# An antibody Fv against a Peregrinibacteria dihydrofolate reductase

The surface covered by this antibody was a largely helical patch, bordered by loops, on dihydrofolate reductase from an unclassified Candidatus Peregrinibacteria organism. All structures and binding effects described here were computed, not measured.

Target sequence: MTEKNVYLIVAVDENNGIGKEGKMPWHFKKEMEFFRDTTSETMEFDTKNMVIMGRTTWESIDPKFRPLQDRENVVLTHNPDYNAEGAAVCYSLGEALRKADLDEKIGDIFIIGGAQIYELALPISNGLYLTKIHNSYDCDTVFPDFSEYYTNPPENLGTKEENGTEFSFHFYSRERETF

Starting antibody: VH: EVQLVQSGAEVKKPGASVKVSCKASGYLLRFVLLYWVRQAPGQGLEWIGEIDILDRYTNFNEKFKSRATLTVDTSTSTAYLELSSLRSEDTAVYYCARDFGIDYWGQGTLVTVSS VL: DIQMTQSPSSLSASVGDRVTITCKASQNIKNYLAWFQQKPGKAPKGLIRSTSRLFSGVPSRFSGSGSGTDFTLTISSLQPEDFATYYCQQLKSPPLTFGQGTKVEIK

Backbone model:
């Protein structure tokens, strides 16, 4: 079993929404910078973090920004012939975690969506980076209920503003059950 | 400590099915792949397939795909391999292994197929 | 499927000898290779993961090297307890295939 940290990272609106019609309905440069900085930061020289996502999330990334730079990109799909240029394709979250465990140059593991993948990862995760966007965007997809897994109050990592919209950064932590 | 304890030896006739169990002490509720390997007498190791315990996704060596089934019972922390339409060449020791054999192996289950 | 070919199939060596076993993959597997030791009547035991990383408790006389398609397990000074069959396994993509094994016999 991997001893590497497994984090979820997500931005939600006031209604816990994460997407609409397969896309994120907001674009905030400062939030994207937080995402990049958080998922790219490593504690050890010559390592990079892994980002794990579902196929819909992969396809929602603007092609000029994928694969996400300086991170090992992994796309989960049951299609063995799926081509994700610049990313590894795995059939399940377990297979992606195996790849991370086998590669000493992989640091932390970040689950970046979508909703189904977040739900699978919650029980095995030890941290949740949650950005609250202080506005509503009529999302059709919401972030899963995480209250049974993250029962401690979050650490506030700061607040920023862009184009009249405020957003705040939070980090929830938990101890994973191990032997 | 983690332990994988398998069911006892089986003797089967050709055409029958066998179901081998692999019980884990609490570990099966983690996001872990569990895989199955067999070894015919005097032969090497042959990978059968694997199951992701969280979403029950299975992946098989094509040789076994039509005859093998992998399942998990989370209430008893027990994984199962079922192999149907047995033939004499299916005589082997069957192993379950956690994390692709890197971590822990079961003790093995001898399945003998004879008429 | 990725085929793993070991050589030799068997060998005989004396205590203290340097033993080298090779494993060749039919396609590039990066460093996603493990080595296992199996003694008669026992389940396999992991020796090395990720080509060269020894598991805890494995003696330092065991070492692994290689990358891509060509890999080597070395026992620097063979001991009586090293009588066993050795397998490589690729871990890059399912099916997670094994080499056919190398039986090491002590003279």
């Amino acid at each position: 079993m991997t001893e590497k940290n497994v984090y979820l990272i997500v931005a939600v609106d006031e209604n816990n929404g994460i997407g609409k019609e397969g896309k994120m309905p907001w674009h905030f440069k400062k939030e994207m910078e937080f995402f990049r900085d958080t998922t790219s930061e490593t504690m050890e020289f010559d390592t990079k973090n892994m980002v794990i996502m579902g196929r819909t999330t992969w396809e929602s990334i603007d092609p000029k920004f994928r694969p996400l730079q300086d991170r090992e990109n992994v796309v989960l799909t049951h299609n063995p012939d799926y081509n994700a240029e610049g990313a590894a394709v795995c059939y399940s979250l377990g297979e992606a975690l195996r790849k991370a465990d086998l590669d000493e140059k992989i640091g932390d593991i970040f689950i970046i969506g979508g909703a189904q993948i977040y739900e699978l990862a919650l029980p095995i995760s030890n941290g949740l980076y949650l950005t609250k966007i202080h506005n509503s965007y009529d999302c059709d997809t919401v972030f899963p209920d995480f209250s049974e897994y993250y029962t401690n109050p979050p650490e506030n990592l700061g607040t920023k503003e862009e184009n009249g919209t405020e957003f705040s950064f939070h980090f929830y932590s938990r101890e994973r059950e191990t032997f | 400590e983690v332990q994988l304890v398998q069911s006892g030896a089986e003797v089967k006739k050709p055409g029958a099915s066998v179901k081998v169990s692999c019980k884990a002490s609490g570990y099966l509720l983690r996001f872990v792949l569990l895989y199955w390997v067999r070894q015919a007498p005097g032969q090497g190791l042959e990978w059968i397939g694997e199951i992701d315990i969280l979403d029950r996704y299975t992946n098989f060596n094509e040789k076994f795909k039509s005859r093998a089934t992998l399942t998990v019972d989370t209430s008893t922390s027990t994984a199962y391999l079922e192999l149907s339409s047995l033939r004499s060449e299916d005589t082997a020791v069957y192993y379950c292994a956690r994390d692709f054999g890197i971590d822990y192996w079961g003790q093995g289950t001898l399945v003998t197929v004879s008429s | 499927d990725i085929q793993m070919t070991q050589s030799p199939s068997s060998l005989s060596a004396s205590v203290g000898d340097r033993v080298t076993i090779t494993c060749k993959a039919s396609q590039n597997i990066k460093n996603y290779l493990a080595w296992f030791q199996q003694k008669p009547g026992k389940a396999p035991k992991g020796l090395i993961r990720s080509t060269s990383r020894l598991f805890s408790g494995v003696p330092s006389r065991f070492s692994g090297s290689g990358s891509g398609t060509d890999f080597t397990l070395t026992i620097s000074s063979l001991q009586p307890e090293d009588f066993a069959t050795y397998y490589c396994q690729q871990l890059k993509s399912p099916p997670l295939t094994f080499g056919q094994g190398t039986k090491v016999e002590i003279k």

Numbering runs sequentially along each chain. Antibody residues are marked heavy-chain or light-chain, and all others are the target's.

Initially, Arg98 formed a salt bridge with heavy-chain Glu50 amid hydrophobic side chains from both antibody chains. The heavy-chain CDR-H2 loop covered His78, Tyr91 and Ser92, while the light chain held Asp101 and Leu102. Each variant was compared with the baseline, the best design up to that point.

## 1. Heavy-chain 30 and 55

Swapping heavy-chain arginine 30 to serine and aspartate 55 to histidine was predicted to impair binding severely. Previously, the arginine had grazed the target's termini and the aspartate had rested against Leu120. The variant could not be placed reliably, leaving the cause unclear.

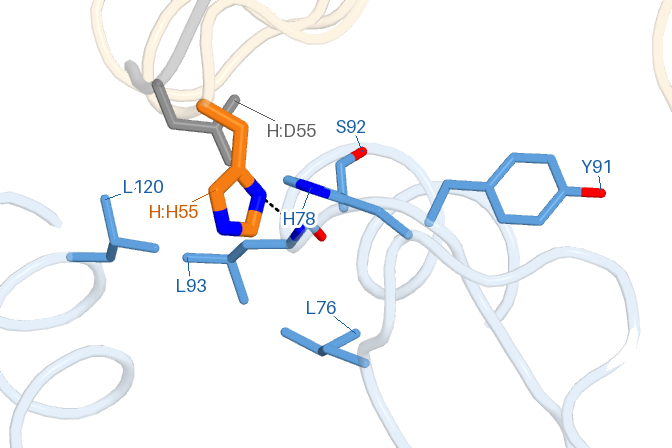
Heavy-chain aspartate 55 to histidine near the target's Ser92, Leu93 and Leu120, with the old side chain gray, the new one orange and target residues blue. Only one of the repeated predictions is pictured each time, with dashes for its possible hydrogen bonds; only those that persist from model to model count as bonds in the text.

## 2. Heavy-chain 27 and 33

With heavy-chain tyrosine 27 to lysine and leucine 33 to phenylalanine, predicted affinity was essentially unchanged. The lysine formed a salt bridge with Glu177, where tyrosine had made no lasting contact. The phenylalanine kept leucine's contacts with Gly94 and Arg98 and added Glu95. However, heavy-chain Tyr57 lost His78 and light-chain Leu96 lost Arg98, perhaps cancelling the gains. The baseline stood.

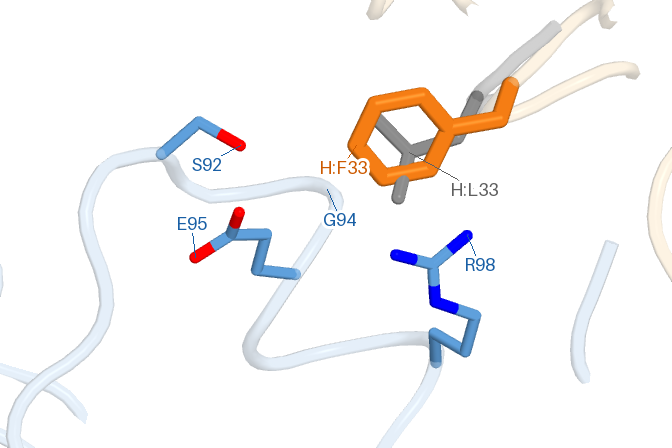
Heavy-chain leucine 33 to phenylalanine beside the target's Gly94, Glu95 and Arg98.

## 3. Heavy-chain 31 and 55

Changing heavy-chain phenylalanine 31 to isoleucine and aspartate 55 to phenylalanine lowered predicted affinity. The isoleucine gained a contact with Phe179, and the new ring reached beyond Leu120 to Leu76, Ser92, Leu93 and Ile117. These mostly hydrophobic additions did not explain the decline, and neither swap was kept.

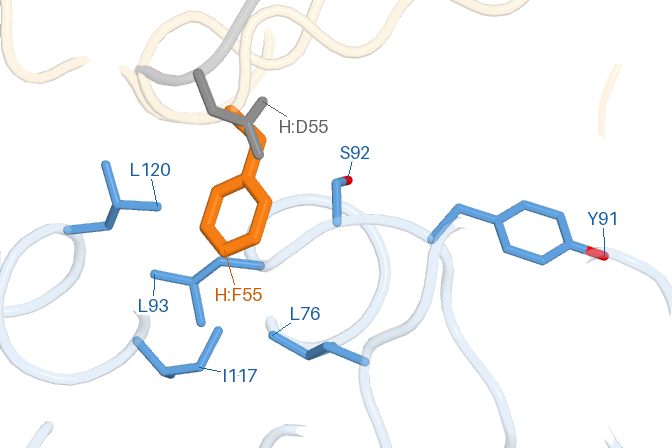
Heavy-chain aspartate 55 to phenylalanine among the target's Leu76, Leu93, Ile117 and Leu120.

## 4. Heavy-chain 33 and light-chain 94

Heavy-chain leucine 33 to alanine, with light-chain proline 94 to tryptophan, made the antibody far less likely to bind, by the model. The leucine had lain against Gly94 and Arg98, and the proline had skimmed Glu95 and Arg98. No dependable complex emerged. Alanine may have left a cavity, or tryptophan may have crowded the helix.

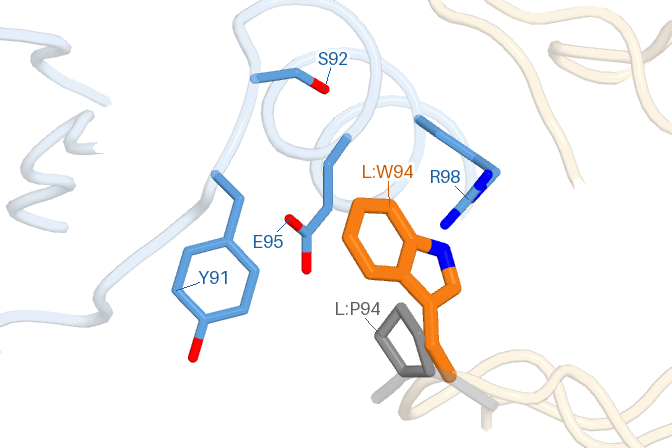
Light-chain proline 94 to tryptophan near the target's Glu95 and Arg98.

## 5. Heavy-chain 32 and light-chain 92

Heavy-chain valine 32 to leucine and light-chain lysine 92 to tyrosine were together predicted to improve binding. Valine had touched Met1, whereas the longer leucine settled against Leu97 and Ile124, a good hydrophobic match. The tyrosine made a backbone hydrogen bond to Lys99, where lysine had no stable partner, possibly helped by removing a positive charge near that residue. Light-chain Arg53 also gained a salt bridge with Glu104. Both swaps entered the baseline, their separate contributions unknown.

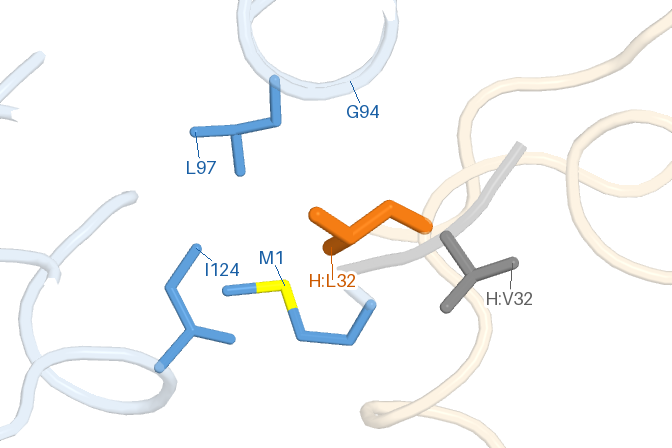
Heavy-chain valine 32 to leucine with the target's Met1, Leu97 and Ile124.

## 6. Heavy-chain 55 and light-chain 32

The predicted effect of heavy-chain aspartate 55 to asparagine plus light-chain tyrosine 32 to lysine was strongly negative. The aspartate now only brushed His78 and Ser92, but the tyrosine had covered Lys99 and Leu102 and hydrogen-bonded to the Lys99 backbone. The variant's position was uncertain. Replacing that ring with a positive charge beside Lys99 was a plausible cause.

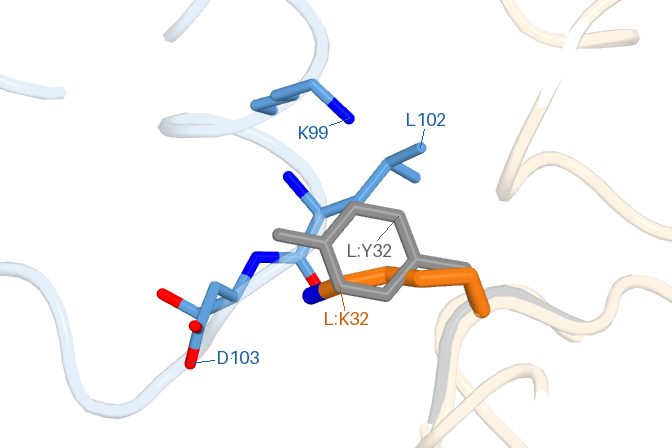
Light-chain tyrosine 32 to lysine, overlaid on the baseline's pose, near the target's Lys99, Leu102 and Asp103.

## 7. Heavy-chain 104 and light-chain 32

Pairing heavy-chain tyrosine 104 to phenylalanine with light-chain tyrosine 32 to lysine was predicted to be highly damaging. Again, no credible arrangement was found. Since heavy-chain Tyr104 had no persistent target contact, suspicion fell on the swap shared with variant 6, which removed the ring covering Lys99 and Leu102.

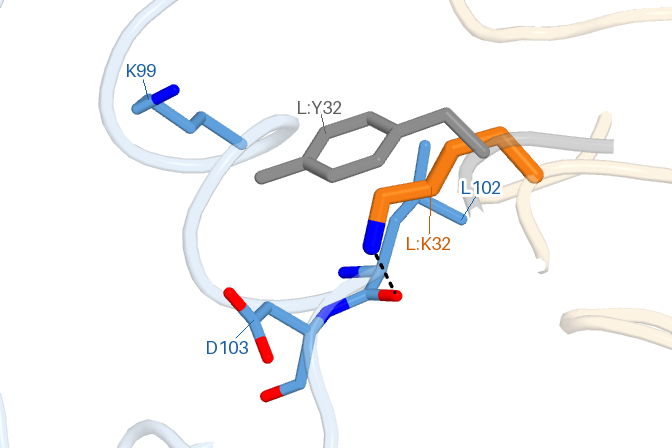
Light-chain tyrosine 32 to lysine beside the target's Lys99, Leu102 and Asp103.

## 8. Heavy-chain 30 and light-chain 91

After heavy-chain arginine 30 to glutamine and light-chain leucine 91 to isoleucine, predicted affinity was lower. Arginine had touched Thr178 and Phe179 and hydrogen-bonded to the latter's backbone; glutamine instead made a backbone-to-backbone hydrogen bond with Met1. Isoleucine still met Leu102, but light-chain Tyr32 no longer did. Either disturbance could have mattered, and the baseline remained.

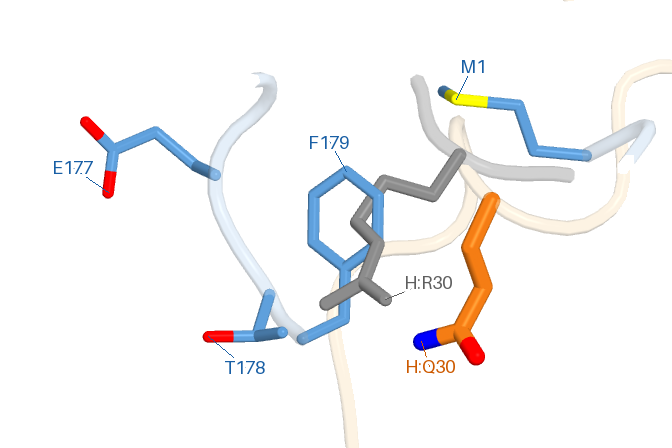
Heavy-chain arginine 30 to glutamine with the target's Met1, Glu177, Thr178 and Phe179.

## 9. Heavy-chain 57 and light-chain 96

Heavy-chain tyrosine 57 to tryptophan and light-chain leucine 96 to methionine were predicted to impair binding. Tryptophan kept His78 and Tyr91 and added Ser92, but methionine scarcely reached Arg98, which leucine had supported. Heavy-chain Phe100 lost Asp101, light-chain Tyr92 lost its hydrogen bond, and heavy-chain Arg30 approached the like-charged Arg174. These shifts may have outweighed the larger ring's coverage, and both swaps were dropped.

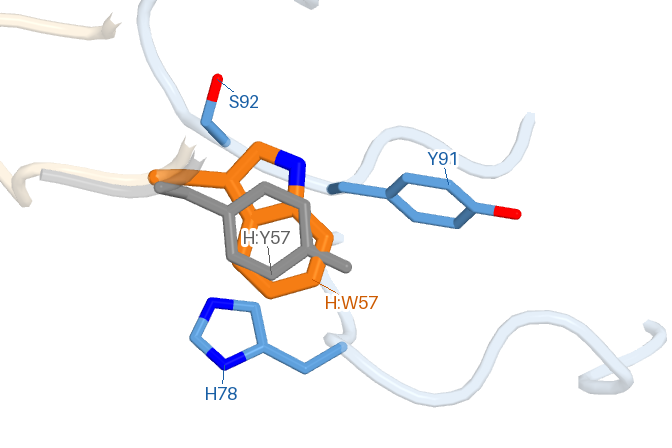
Heavy-chain tyrosine 57 to tryptophan against the target's His78, Tyr91 and Ser92.

## 10. Heavy-chain 30 and 55

Heavy-chain arginine 30 to tyrosine, with aspartate 55 to histidine, left the antibody less likely to bind, by the model. Tyrosine touched Met1 and Phe179 and hydrogen-bonded to Glu177, giving up arginine's bond to the Phe179 backbone. Histidine, unlike the loosely engaged aspartate, met Ser92, Leu93 and Leu120 and hydrogen-bonded to the Leu93 backbone. Light-chain Arg53 lost its salt bridge. The contacts offered no clear explanation, and the baseline held.

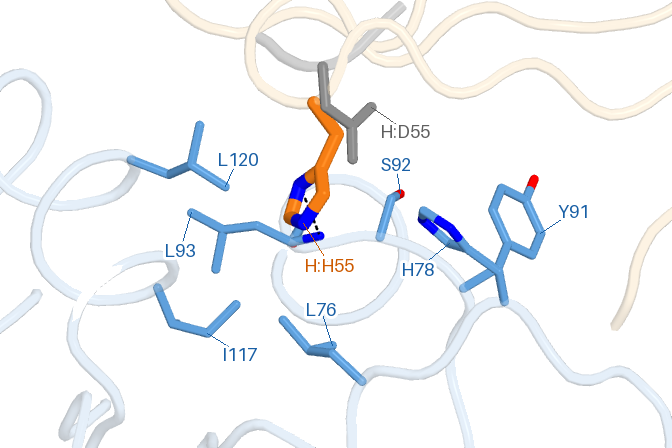
Heavy-chain aspartate 55 to histidine among the target's Ser92, Leu93 and Leu120.

## 11. Heavy-chain 50 and 104

Swapping heavy-chain glutamate 50 to glutamine and tyrosine 104 to serine was predicted to be advantageous. The salt bridge with Arg98 became a hydrogen bond, while neither tyrosine nor serine held a target contact. Heavy-chain Arg30 gained a salt bridge with Glu177, and light-chain Arg53 lost its own with Glu104. A neutral amide may cost less to bury than a carboxylate, although an indirect effect of the serine was also possible. Both swaps were carried forward.

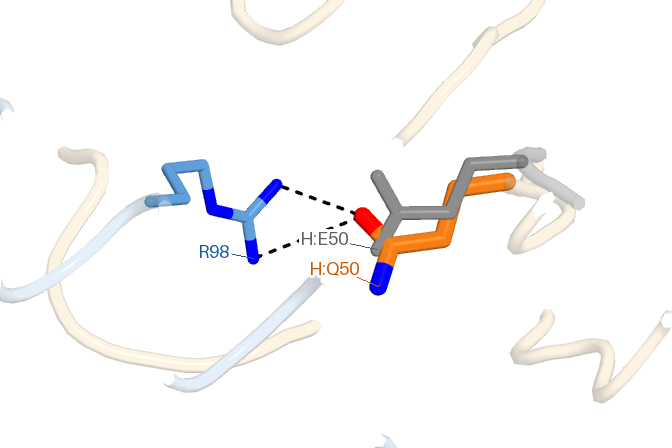
Heavy-chain glutamate 50 to glutamine facing the target's Arg98.

## 12. Heavy-chain 30 and 100

Predicted affinity fell with heavy-chain arginine 30 to isoleucine and phenylalanine 100 to leucine. Isoleucine retained Phe179 but could not form the salt bridge with Glu177. Leucine lacked the ring's contacts with Arg98 and Leu102, probably through shorter reach. Either loss could have been responsible, and neither swap was adopted.

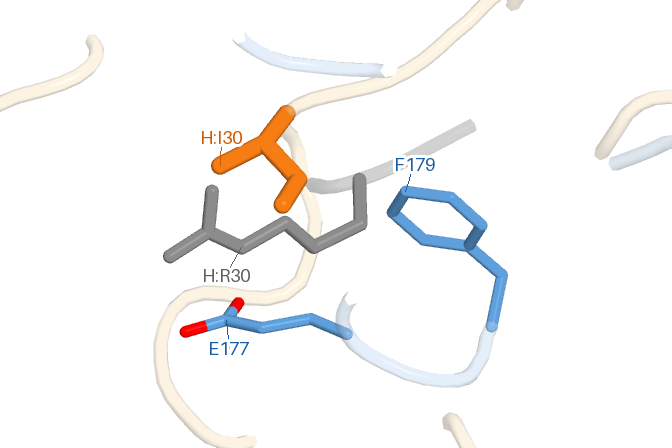
Heavy-chain arginine 30 to isoleucine beside the target's Glu177 and Phe179.

## 13. Heavy-chain 29 and 99

For heavy-chain leucine 29 to serine and aspartate 99 to serine, the predicted effect was negative. Neither original residue had consistently touched the target. Heavy-chain Ser99 grazed Arg98, and heavy-chain Tyr35 gained a hydrogen bond to it, so the contacts did not account for the result. The original residues, which stayed, may have supported their loops' shapes.

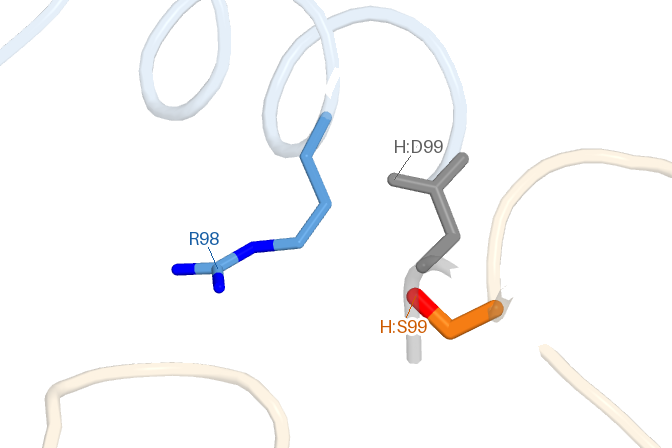
Heavy-chain aspartate 99 to serine near the target's Arg98.

## 14. Heavy-chain 57 and light-chain 91

Heavy-chain tyrosine 57 to glutamine, with light-chain leucine 91 to phenylalanine, was predicted to be severely damaging. The tyrosine had spanned His78, Tyr91 and Ser92, and the leucine had met Leu102. With no trustworthy model of the complex, lost aromatic coverage and crowding at Leu102 were both possible causes.

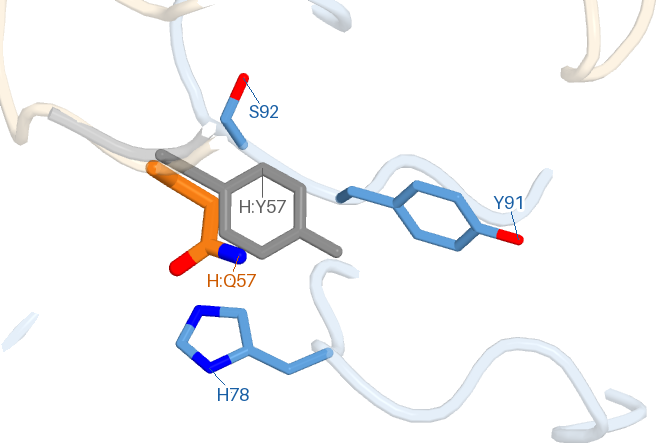
Heavy-chain tyrosine 57 to glutamine near the target's His78, Tyr91 and Ser92.

## 15. Heavy-chain 57 and light-chain 92

With heavy-chain tyrosine 57 to glutamate and light-chain tyrosine 92 to phenylalanine, predicted affinity was much lower. Phenylalanine preserved the backbone hydrogen bond to Lys99. Glutamate hydrogen-bonded to His78 and kept Ser92 but lost Tyr91. Heavy-chain Arg30 also lost its salt bridge, heavy-chain Leu32 left Ile124, and light-chain Leu96 left Arg98. Together with variant 14, this suggested that the heavy-chain ring helped seat the antibody.

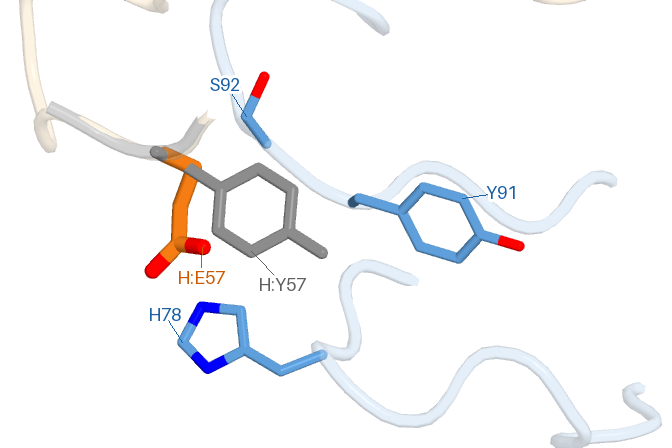
Heavy-chain tyrosine 57 to glutamate against the target's His78, Tyr91 and Ser92.

## What the target wants

Variant 11 was the best overall, combining heavy-chain Leu32, Gln50 and Ser104 with light-chain Tyr92. It was predicted to bind far better than the starting antibody, with a confidently modelled interface.

Final antibody: VH: EVQLVQSGAEVKKPGASVKVSCKASGYLLRFLLLYWVRQAPGQGLEWIGQIDILDRYTNFNEKFKSRATLTVDTSTSTAYLELSSLRSEDTAVYYCARDFGIDSWGQGTLVTVSS VL: DIQMTQSPSSLSASVGDRVTITCKASQNIKNYLAWFQQKPGKAPKGLIRSTSRLFSGVPSRFSGSGSGTDFTLTISSLQPEDFATYYCQQLYSPPLTFGQGTKVEIK

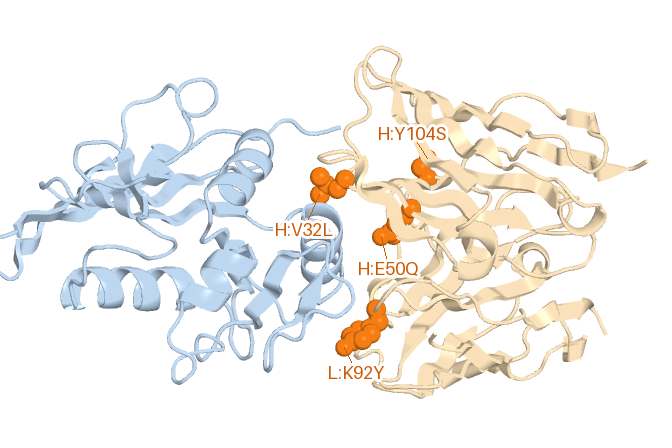
The final complex, with the target pale blue, the antibody pale orange and side chains differing from the start as orange spheres.

Because swaps came in pairs, individual preferences remained inferences. Around Arg98, the predictions favored neutral, polar heavy-chain Gln50 within a hydrophobic rim of heavy-chain Leu33 and Phe100 and light-chain Leu96. Hydrophobic heavy-chain Leu32 suited Leu97 and Ile124. Aromatic heavy-chain Tyr57 covered His78 and Tyr91, while light-chain Tyr32, Leu91 and Tyr92 engaged Lys99 and Leu102. Charged anchors came from heavy-chain Arg30 at Glu177, heavy-chain Asp52 at Ser92 and light-chain Arg49 at Asp101.

The predictions disfavored variants with lysine at light-chain 32, smaller side chains at heavy-chain 33 or 100, no ring at heavy-chain 57, or a replacement for heavy-chain Arg30. They also gave no support to extra bulk at heavy-chain 55, even where it added contacts.